# Design review: a nanobody against acylphosphatase

The nanobody covers a mostly helical surface of acylphosphatase, formed by two helices and the loops that follow them. The patch mixes tryptophan and leucine side chains with polar and charged groups and accessible backbone. Every structure and binding outcome described here is a prediction, with no measurement behind it.

Target sequence: MAAAAPSNSASGRDGSGSERQTVRASIRGVVQGVFYRAWTKETADSLGLDGWVRNLPDGSVEAVFSGPSSSVDQMLTLSKRGPKSARVEQVDVEPYKDDVGKGFEVKRGKY

Starting nanobody: EVQLVESGGGVVQPGGSLRLSCVASRISLSPLAIAWYRQTPGNQRDWLATITDSGFTVYADSVKGRFTVSRDNAKNTVYLQMNSLRPEDTALYYCRDLFDGYWGQGTLVTVSS

Predicted structure:
Amino acid sequence: MAAAAPSNSASGRDGSGSERQTVRASIRGVVQGVFYRAWTKETADSLGLDGWVRNLPDGSVEAVFSGPSSSVDQMLTLSKRGPKSARVEQVDVEPYKDDVGKGFEVKRGKY
Amino acid sequence: EVQLVESGGGVVQPGGSLRLSCVASRISLSPLAIAWYRQTPGNQRDWLATITDSGFTVYADSVKGRFTVSRDNAKNTVYLQMNSLRPEDTALYYCRDLFDGYWGQGTLVTVSS
């Protein structure tokens, strides 16, 4: 699969040191059927982030992003735009406490 | 027609430097996030570096400290400055638009004596 990028050894600019965060994002709008999950994985990989993304039955996308705090913040900013076909209306963010493992994956949606 | 085109590859000795260019046609790069990848035969493409539209940069550990990504929006170009090149940096190098872009055709870098 497209996980060739070094998932957890990539790091952002070393500005605030090693501060890390892990967040859950709830992404709403026209975000399913528009390549949003594939886009999320590619973008997270290119920011060196760990986590996952999946579709939820209510039409939203759920993601977890883990890594350097500045890289997570950039991912969240980019997620408000998404790929060209998406229309993101809202991104809600909360801290996430579970382990996410190395790398970024597309998970099967909950049904 | 929108294209990203890489250039600047070539043959260089170990310890040498090259600057790669990624030029867009028919679109502005300024609102885009651009990432560099490389690929050796038989392997998947490896992510190297990303520069966002705001100028935030991030690097893979394998190139951190040796490679620098930058952008010149007036020239509609993103650069990858590669210093202290090693034989294992030999690969086909690609740039990619992270939002909706296609891959470029790649530019070949060969590091050998």

Residues are numbered sequentially along each chain, not by an antibody scheme. In the starting model, binder framework residues Y37 and W47 and CDR2 residue T50 hydrogen-bond to target S46. CDR2 also lies against target L47, S70 and Q74, CDR1 reaches target R81, and CDR3 meets target W39, S46, L78, R81 and K84. The starting design is the first running best, and each variant is built on the running best and compared with it.

## 1. V58->N

Binder V58, in CDR2, rests against target L47. With asparagine there, the variant is a much poorer predicted binder. It has no reliable modelled pose, but a polar amide is plausibly a worse partner for leucine than valine is. V58 stays.

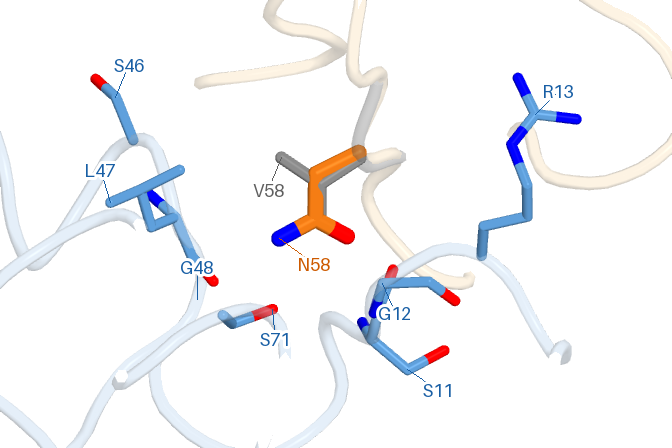
V58->N is laid onto the earlier pose, with the old side chain gray, the new one orange and target residues, including S46, L47 and G48, blue. In every panel, a dashed line is a polar contact in that particular model; only those that persist from model to model count as bonds in the text.

## 2. P31->S

Binder P31, in CDR1, hydrogen-bonds through its backbone to target R81. Serine is expected to enhance affinity, and this variant becomes the running best. S31 makes the same backbone bond, so the contacts do not explain the gain. Releasing proline's ring constraint may let the loop settle more comfortably.

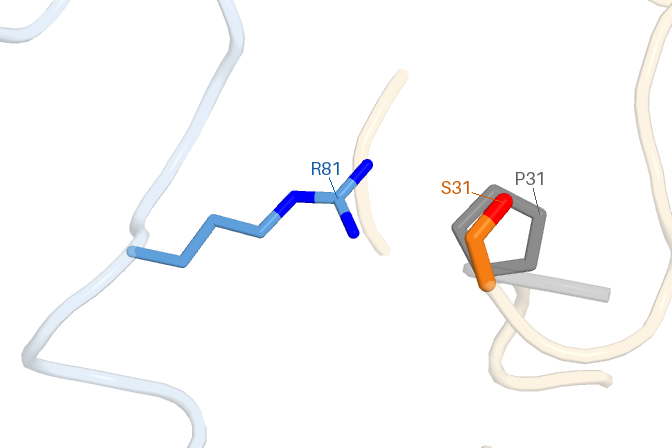
P31->S is shown beside target R81.

## 3. S54->T

Binder S54, in CDR2, only grazes target Q74. Threonine leaves predicted binding essentially unchanged and is not carried forward. Its contact is just as marginal, suggesting that the added methyl group finds little to engage.

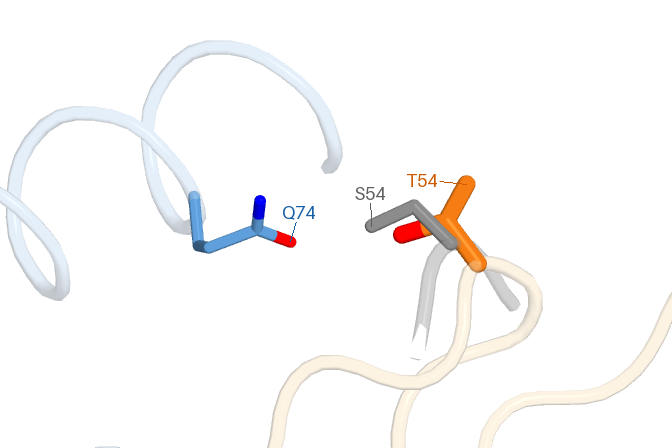
S54->T is shown beside target Q74.

## 4. V58->N

Asparagine again replaces the CDR2 valine that touches target L47, now in a binder carrying S31. The substitution is expected to reduce affinity, and V58 stays.

N58 still touches target L47 and hydrogen-bonds to the backbone of target S46 and L47. Binder T50 gains a bond to target S46, and binder F56 reaches target L47. However, binder Y37 switches its bond from target S46 to E42, and binder W47 loses its packing against target L47 and G48. The new polar contacts apparently do not repay the disturbed packing.

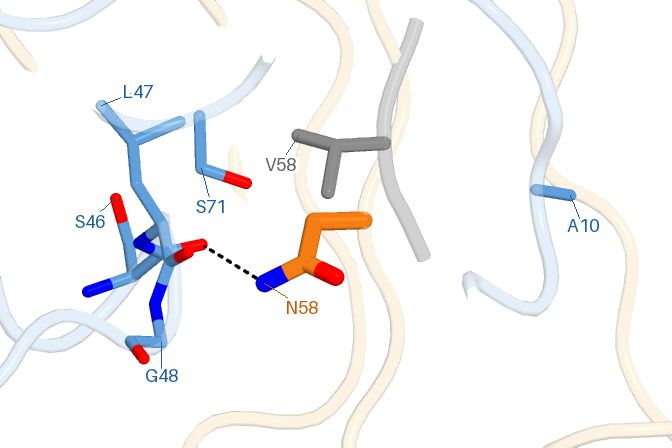
V58->N is shown with target S46, L47, G48 and S71.

## 5. F56->T

Binder F56, in CDR2, lies across target S70, S71 and Q74. The threonine variant is expected to be a much weaker binder and is set aside. No dependable pose emerges. A small branched side chain probably cannot cover the stretch of helix that the flat ring spans.

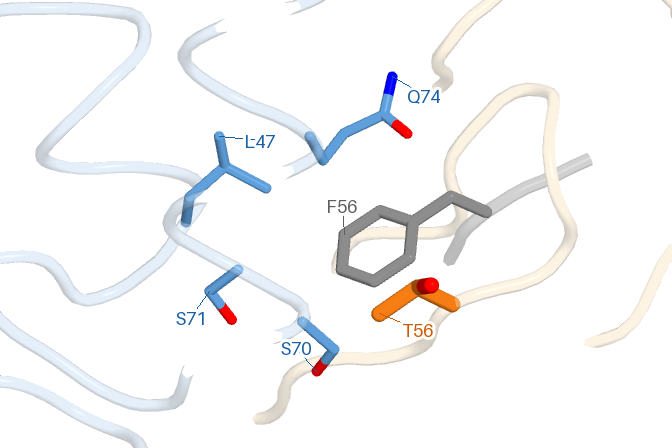
F56->T is shown with target L47, S70, S71 and Q74.

## 6. D100->R + Y102->F

In the binder's CDR3, D100 sits against target K84, while Y102 has no consistent target contact. Together the substitutions are expected to reduce affinity sharply, and neither is kept. The binder cannot be placed reliably. Arginine beside lysine could cause charge repulsion, although its effect cannot be separated from the loss of the tyrosine hydroxyl.

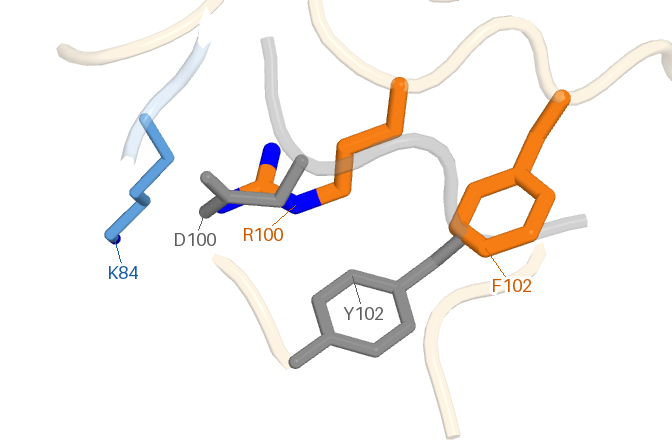
D100->R + Y102->F is shown with target K84.

## 7. D53->P + L98->P

Binder D53, in CDR2, brushes target L78. Binder L98, in CDR3, leans on target S46 and hydrogen-bonds through its backbone to target W39. The double proline variant is a far poorer predicted binder and is dropped. Its pose is uncertain. Proline restricts backbone geometry and could distort either loop, though position 98 has more contact to lose.

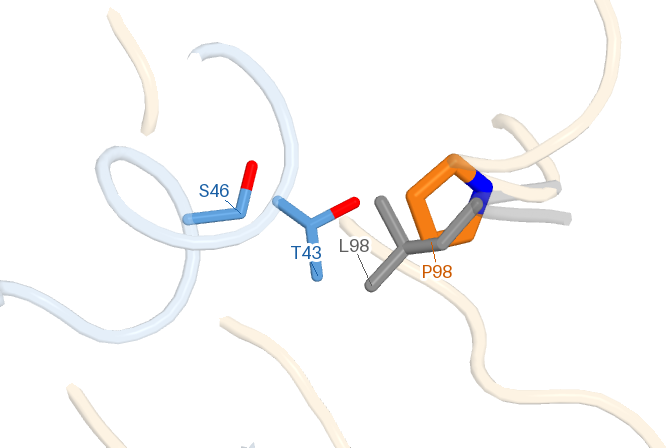
L98->P is laid onto the earlier pose beside target T43 and S46.

## 8. T50->S + D100->A

Binder T50 hydrogen-bonds to the backbone of target S46, and binder D100 contacts target K84. This pair is expected to make a much weaker binder, so the running best stands. No trustworthy pose is available. Serine keeps the hydroxyl but loses a methyl group that may orient it, while alanine removes a negative charge near lysine. Either could matter.

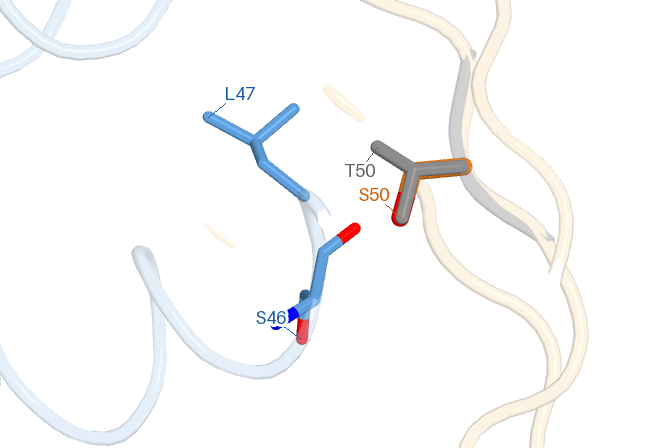
T50->S is overlaid on the earlier pose with target S46 and L47.

## 9. L98->V + D100->T

Both substitutions fall in the binder's CDR3, where L98 meets target W39 and S46, and D100 meets target K84. They are expected to reduce affinity greatly and are not retained. The new contacts are unresolved. Two side chains that branch close to the backbone may reshape the loop, and shorter reach or lost charge could also contribute.

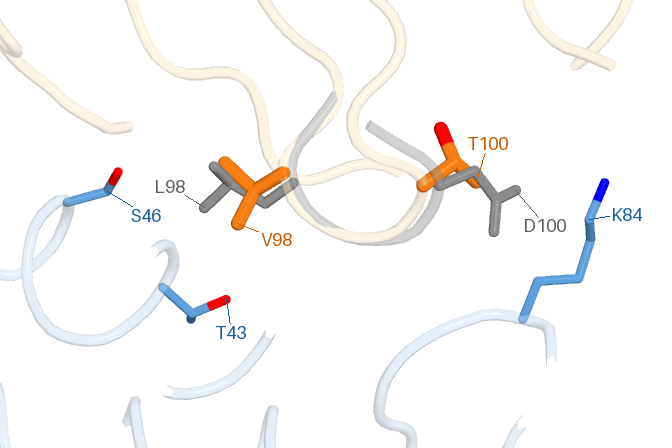
L98->V + D100->T is laid onto the earlier pose with target T43, S46 and K84.

## 10. L98->N

Here binder L98 changes alone, at its contact with target S46 and W39. The variant is a much poorer predicted binder, and leucine stays. The model gives no convincing pose. Asparagine is close to leucine in size and could in principle make the same backbone bond, so leucine's nonpolar surface probably matters.

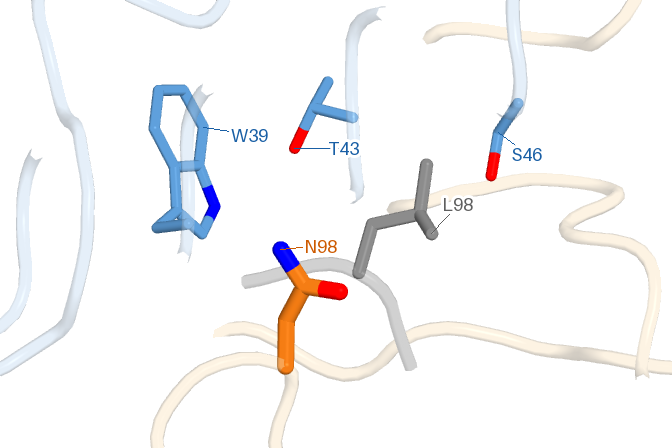
L98->N is shown with target W39, T43 and S46.

## 11. D53->Q + L98->Q

Glutamine replaces both binder D53, at the edge of target L78, and binder L98, against target S46 and W39. The result is expected to be a far weaker binder and is discarded. Its placement is unreliable. A polar amide at position 98 is a plausible cause, as in variant 10, but D53->Q may share responsibility.

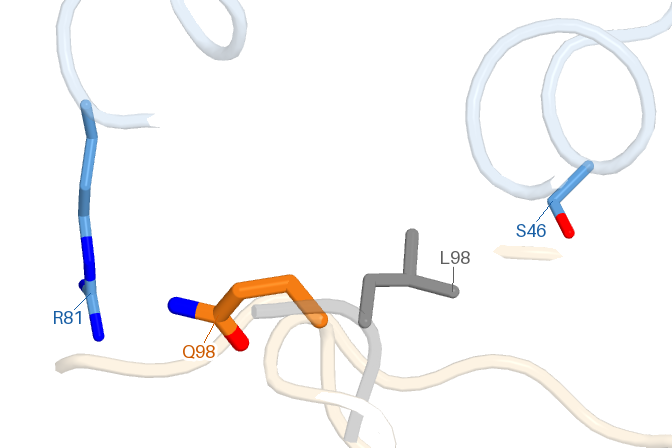
L98->Q is overlaid on the earlier pose with target S46 and R81.

## 12. T50->P

Binder T50, at the start of CDR2, bonds to the backbone of target S46. Proline is expected to reduce affinity severely, so T50 remains. No clear pose results. Proline has no hydroxyl to offer the target backbone, and it may also disrupt the strand that supports CDR2.

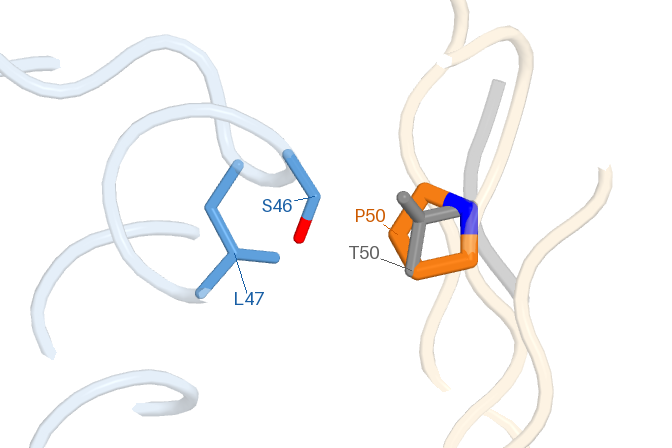
T50->P is shown with target S46 and L47.

## 13. T50->M + F99->K

Binder T50 bonds to target S46, while binder F99, in CDR3, nestles among target W39, L78 and R81. The variant is a much poorer predicted binder and is not kept. Its contacts cannot be assigned. Methionine lacks threonine's hydroxyl, and lysine replaces an aromatic ring with a positive charge near arginine, so either change could account for the loss.

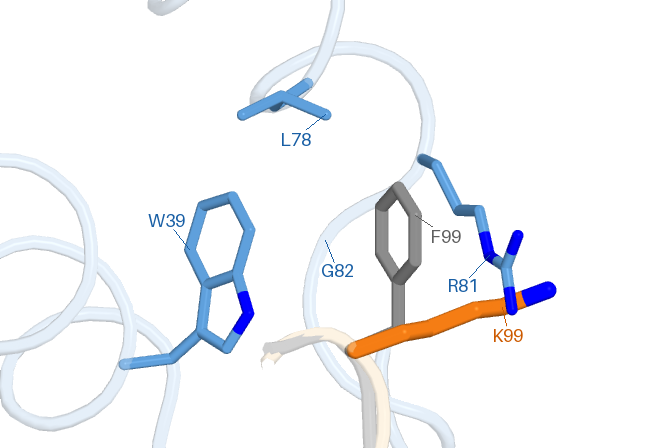
F99->K is laid onto the earlier pose among target W39, L78, R81 and G82.

## 14. F56->E

Glutamate replaces the ring of binder F56, which covers target S70, S71 and Q74. This is expected to give a much weaker binder, and F56 stays. The pose is again uncertain. Taken with the threonine variant, the result suggests that this patch favors a broad nonpolar face, even though its own side chains are polar.

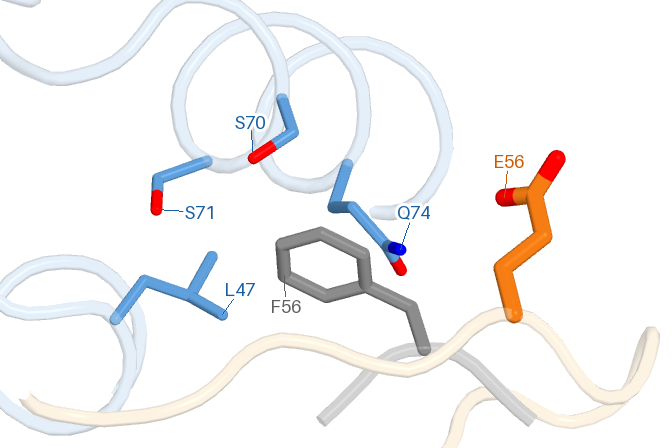
F56->E is shown with target L47, S70, S71 and Q74.

## 15. S54->W + L98->K

Binder S54 lightly touches target Q74, and binder L98 engages target S46 and W39. The pair is expected to reduce affinity greatly, leaving the running best unchanged. There is no reliable pose to inspect. Tryptophan may crowd the edge of CDR2, while lysine puts a charge where leucine seems to be preferred.

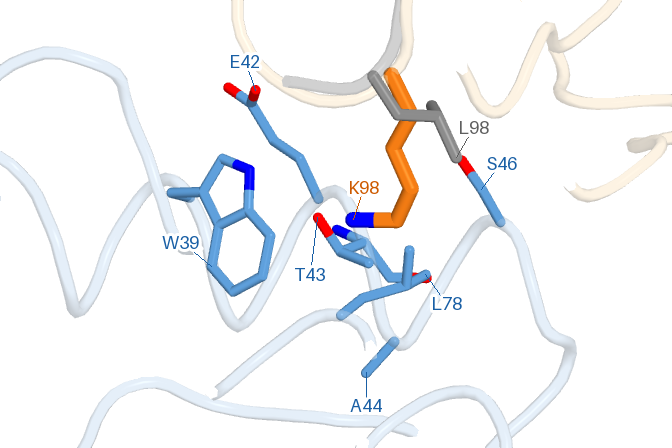
L98->K is overlaid on the earlier pose with target W39, E42, T43 and S46.

## 16. L29->I + D53->P

Binder L29, in CDR1, has no consistent target contact, and binder D53, in CDR2, only skims target L78. The variant is a much better predicted binder and becomes the running best, with both substitutions joining S31.

I29 still makes no steady contact, and P53 remains at the margin of target L78. The pose shifts, however, so that binder T52 packs against target Q74 and binder S54 hydrogen-bonds to it. The benefit therefore looks indirect: proline may shape the CDR2 turn, and isoleucine may adjust packing within the nanobody. Neither is tested alone, so the credit belongs to the pair. The result also points to L98->P as the likelier problem in variant 7.

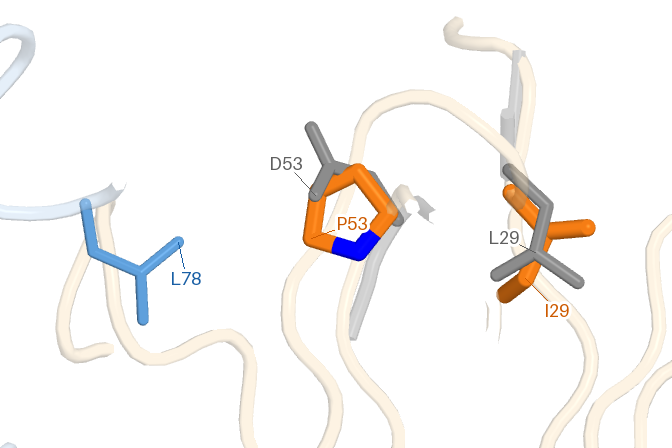
L29->I + D53->P is shown with target L78, with the old binder laid onto the new pose.

## 17. L98->T

In the running best, binder L98 still rests on target S46 and bonds through its backbone to target W39. The threonine variant is expected to be a far weaker binder, and L98 is retained. No dependable pose emerges. As with asparagine, a polar replacement probably cannot reproduce leucine's packing.

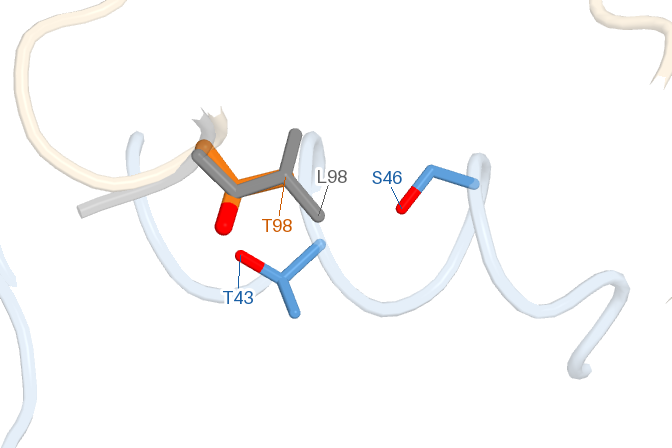
L98->T is shown with target T43 and S46.

## 18. V58->I

Isoleucine adds one carbon to binder V58, which packs against target L47. The variant is a poorer predicted binder, so valine stays. I58 keeps that contact, but the pose shifts and binder W47 loses its packing against target L47 and G48. The same loss accompanies asparagine in variant 4, suggesting that valine's compact shape lets the neighboring tryptophan sit properly.

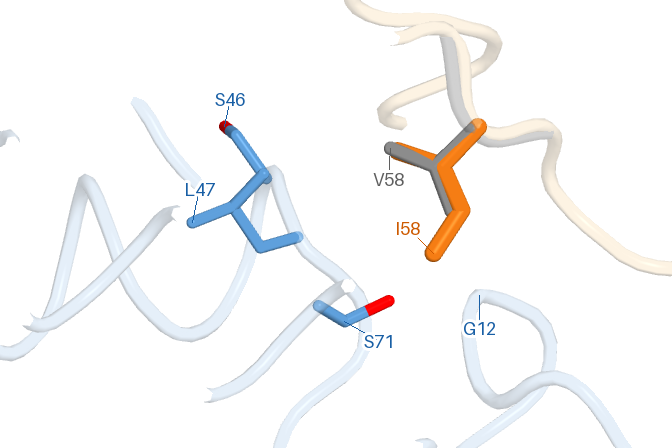
V58->I is shown with target S46, L47 and S71, with the old binder laid onto the new pose.

## What this target wants from a binder

The best design is variant 16, which carries L29->I + P31->S + D53->P. It is a much better predicted binder than the start, although confidence in its modelled interface is only moderate.

Final nanobody: EVQLVESGGGVVQPGGSLRLSCVASRISISSLAIAWYRQTPGNQRDWLATITPSGFTVYADSVKGRFTVSRDNAKNTVYLQMNSLRPEDTALYYCRDLFDGYWGQGTLVTVSS

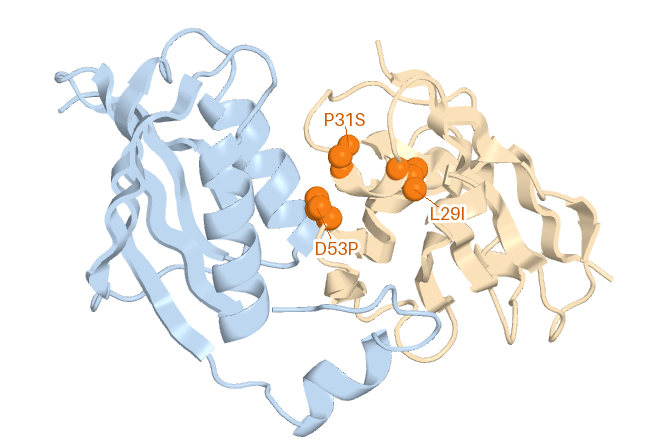
The final complex shows the target in pale blue and the binder in pale orange, with the side chains changed by L29->I + P31->S + D53->P as orange spheres.

Around target S46, L47 and G48, the predictions favor hydrogen bonds from binder Y37, W47 and T50, with a compact, nonpolar valine at position 58. They also favor an aromatic ring at binder position 56, across target S70, S71 and Q74, and leucine at binder position 98, by target S46 and W39. Binder F99 covers target W39, L78 and R81. Both it and binder D100 look worth keeping, though they are changed only in pairs.

In the final model, binder T52 and S54 offer hydrogen bonds to target Q74, binder R96 forms a salt bridge with target E42, and the backbone of binder S31 bonds to target R81.

The predictions disfavor polar replacements at binder positions 56, 58 and 98, extra bulk at 58, and proline at 50. They favor preserving the main contact side chains while adjusting nearby CDR1 and CDR2 residues that may set the shape of the loops.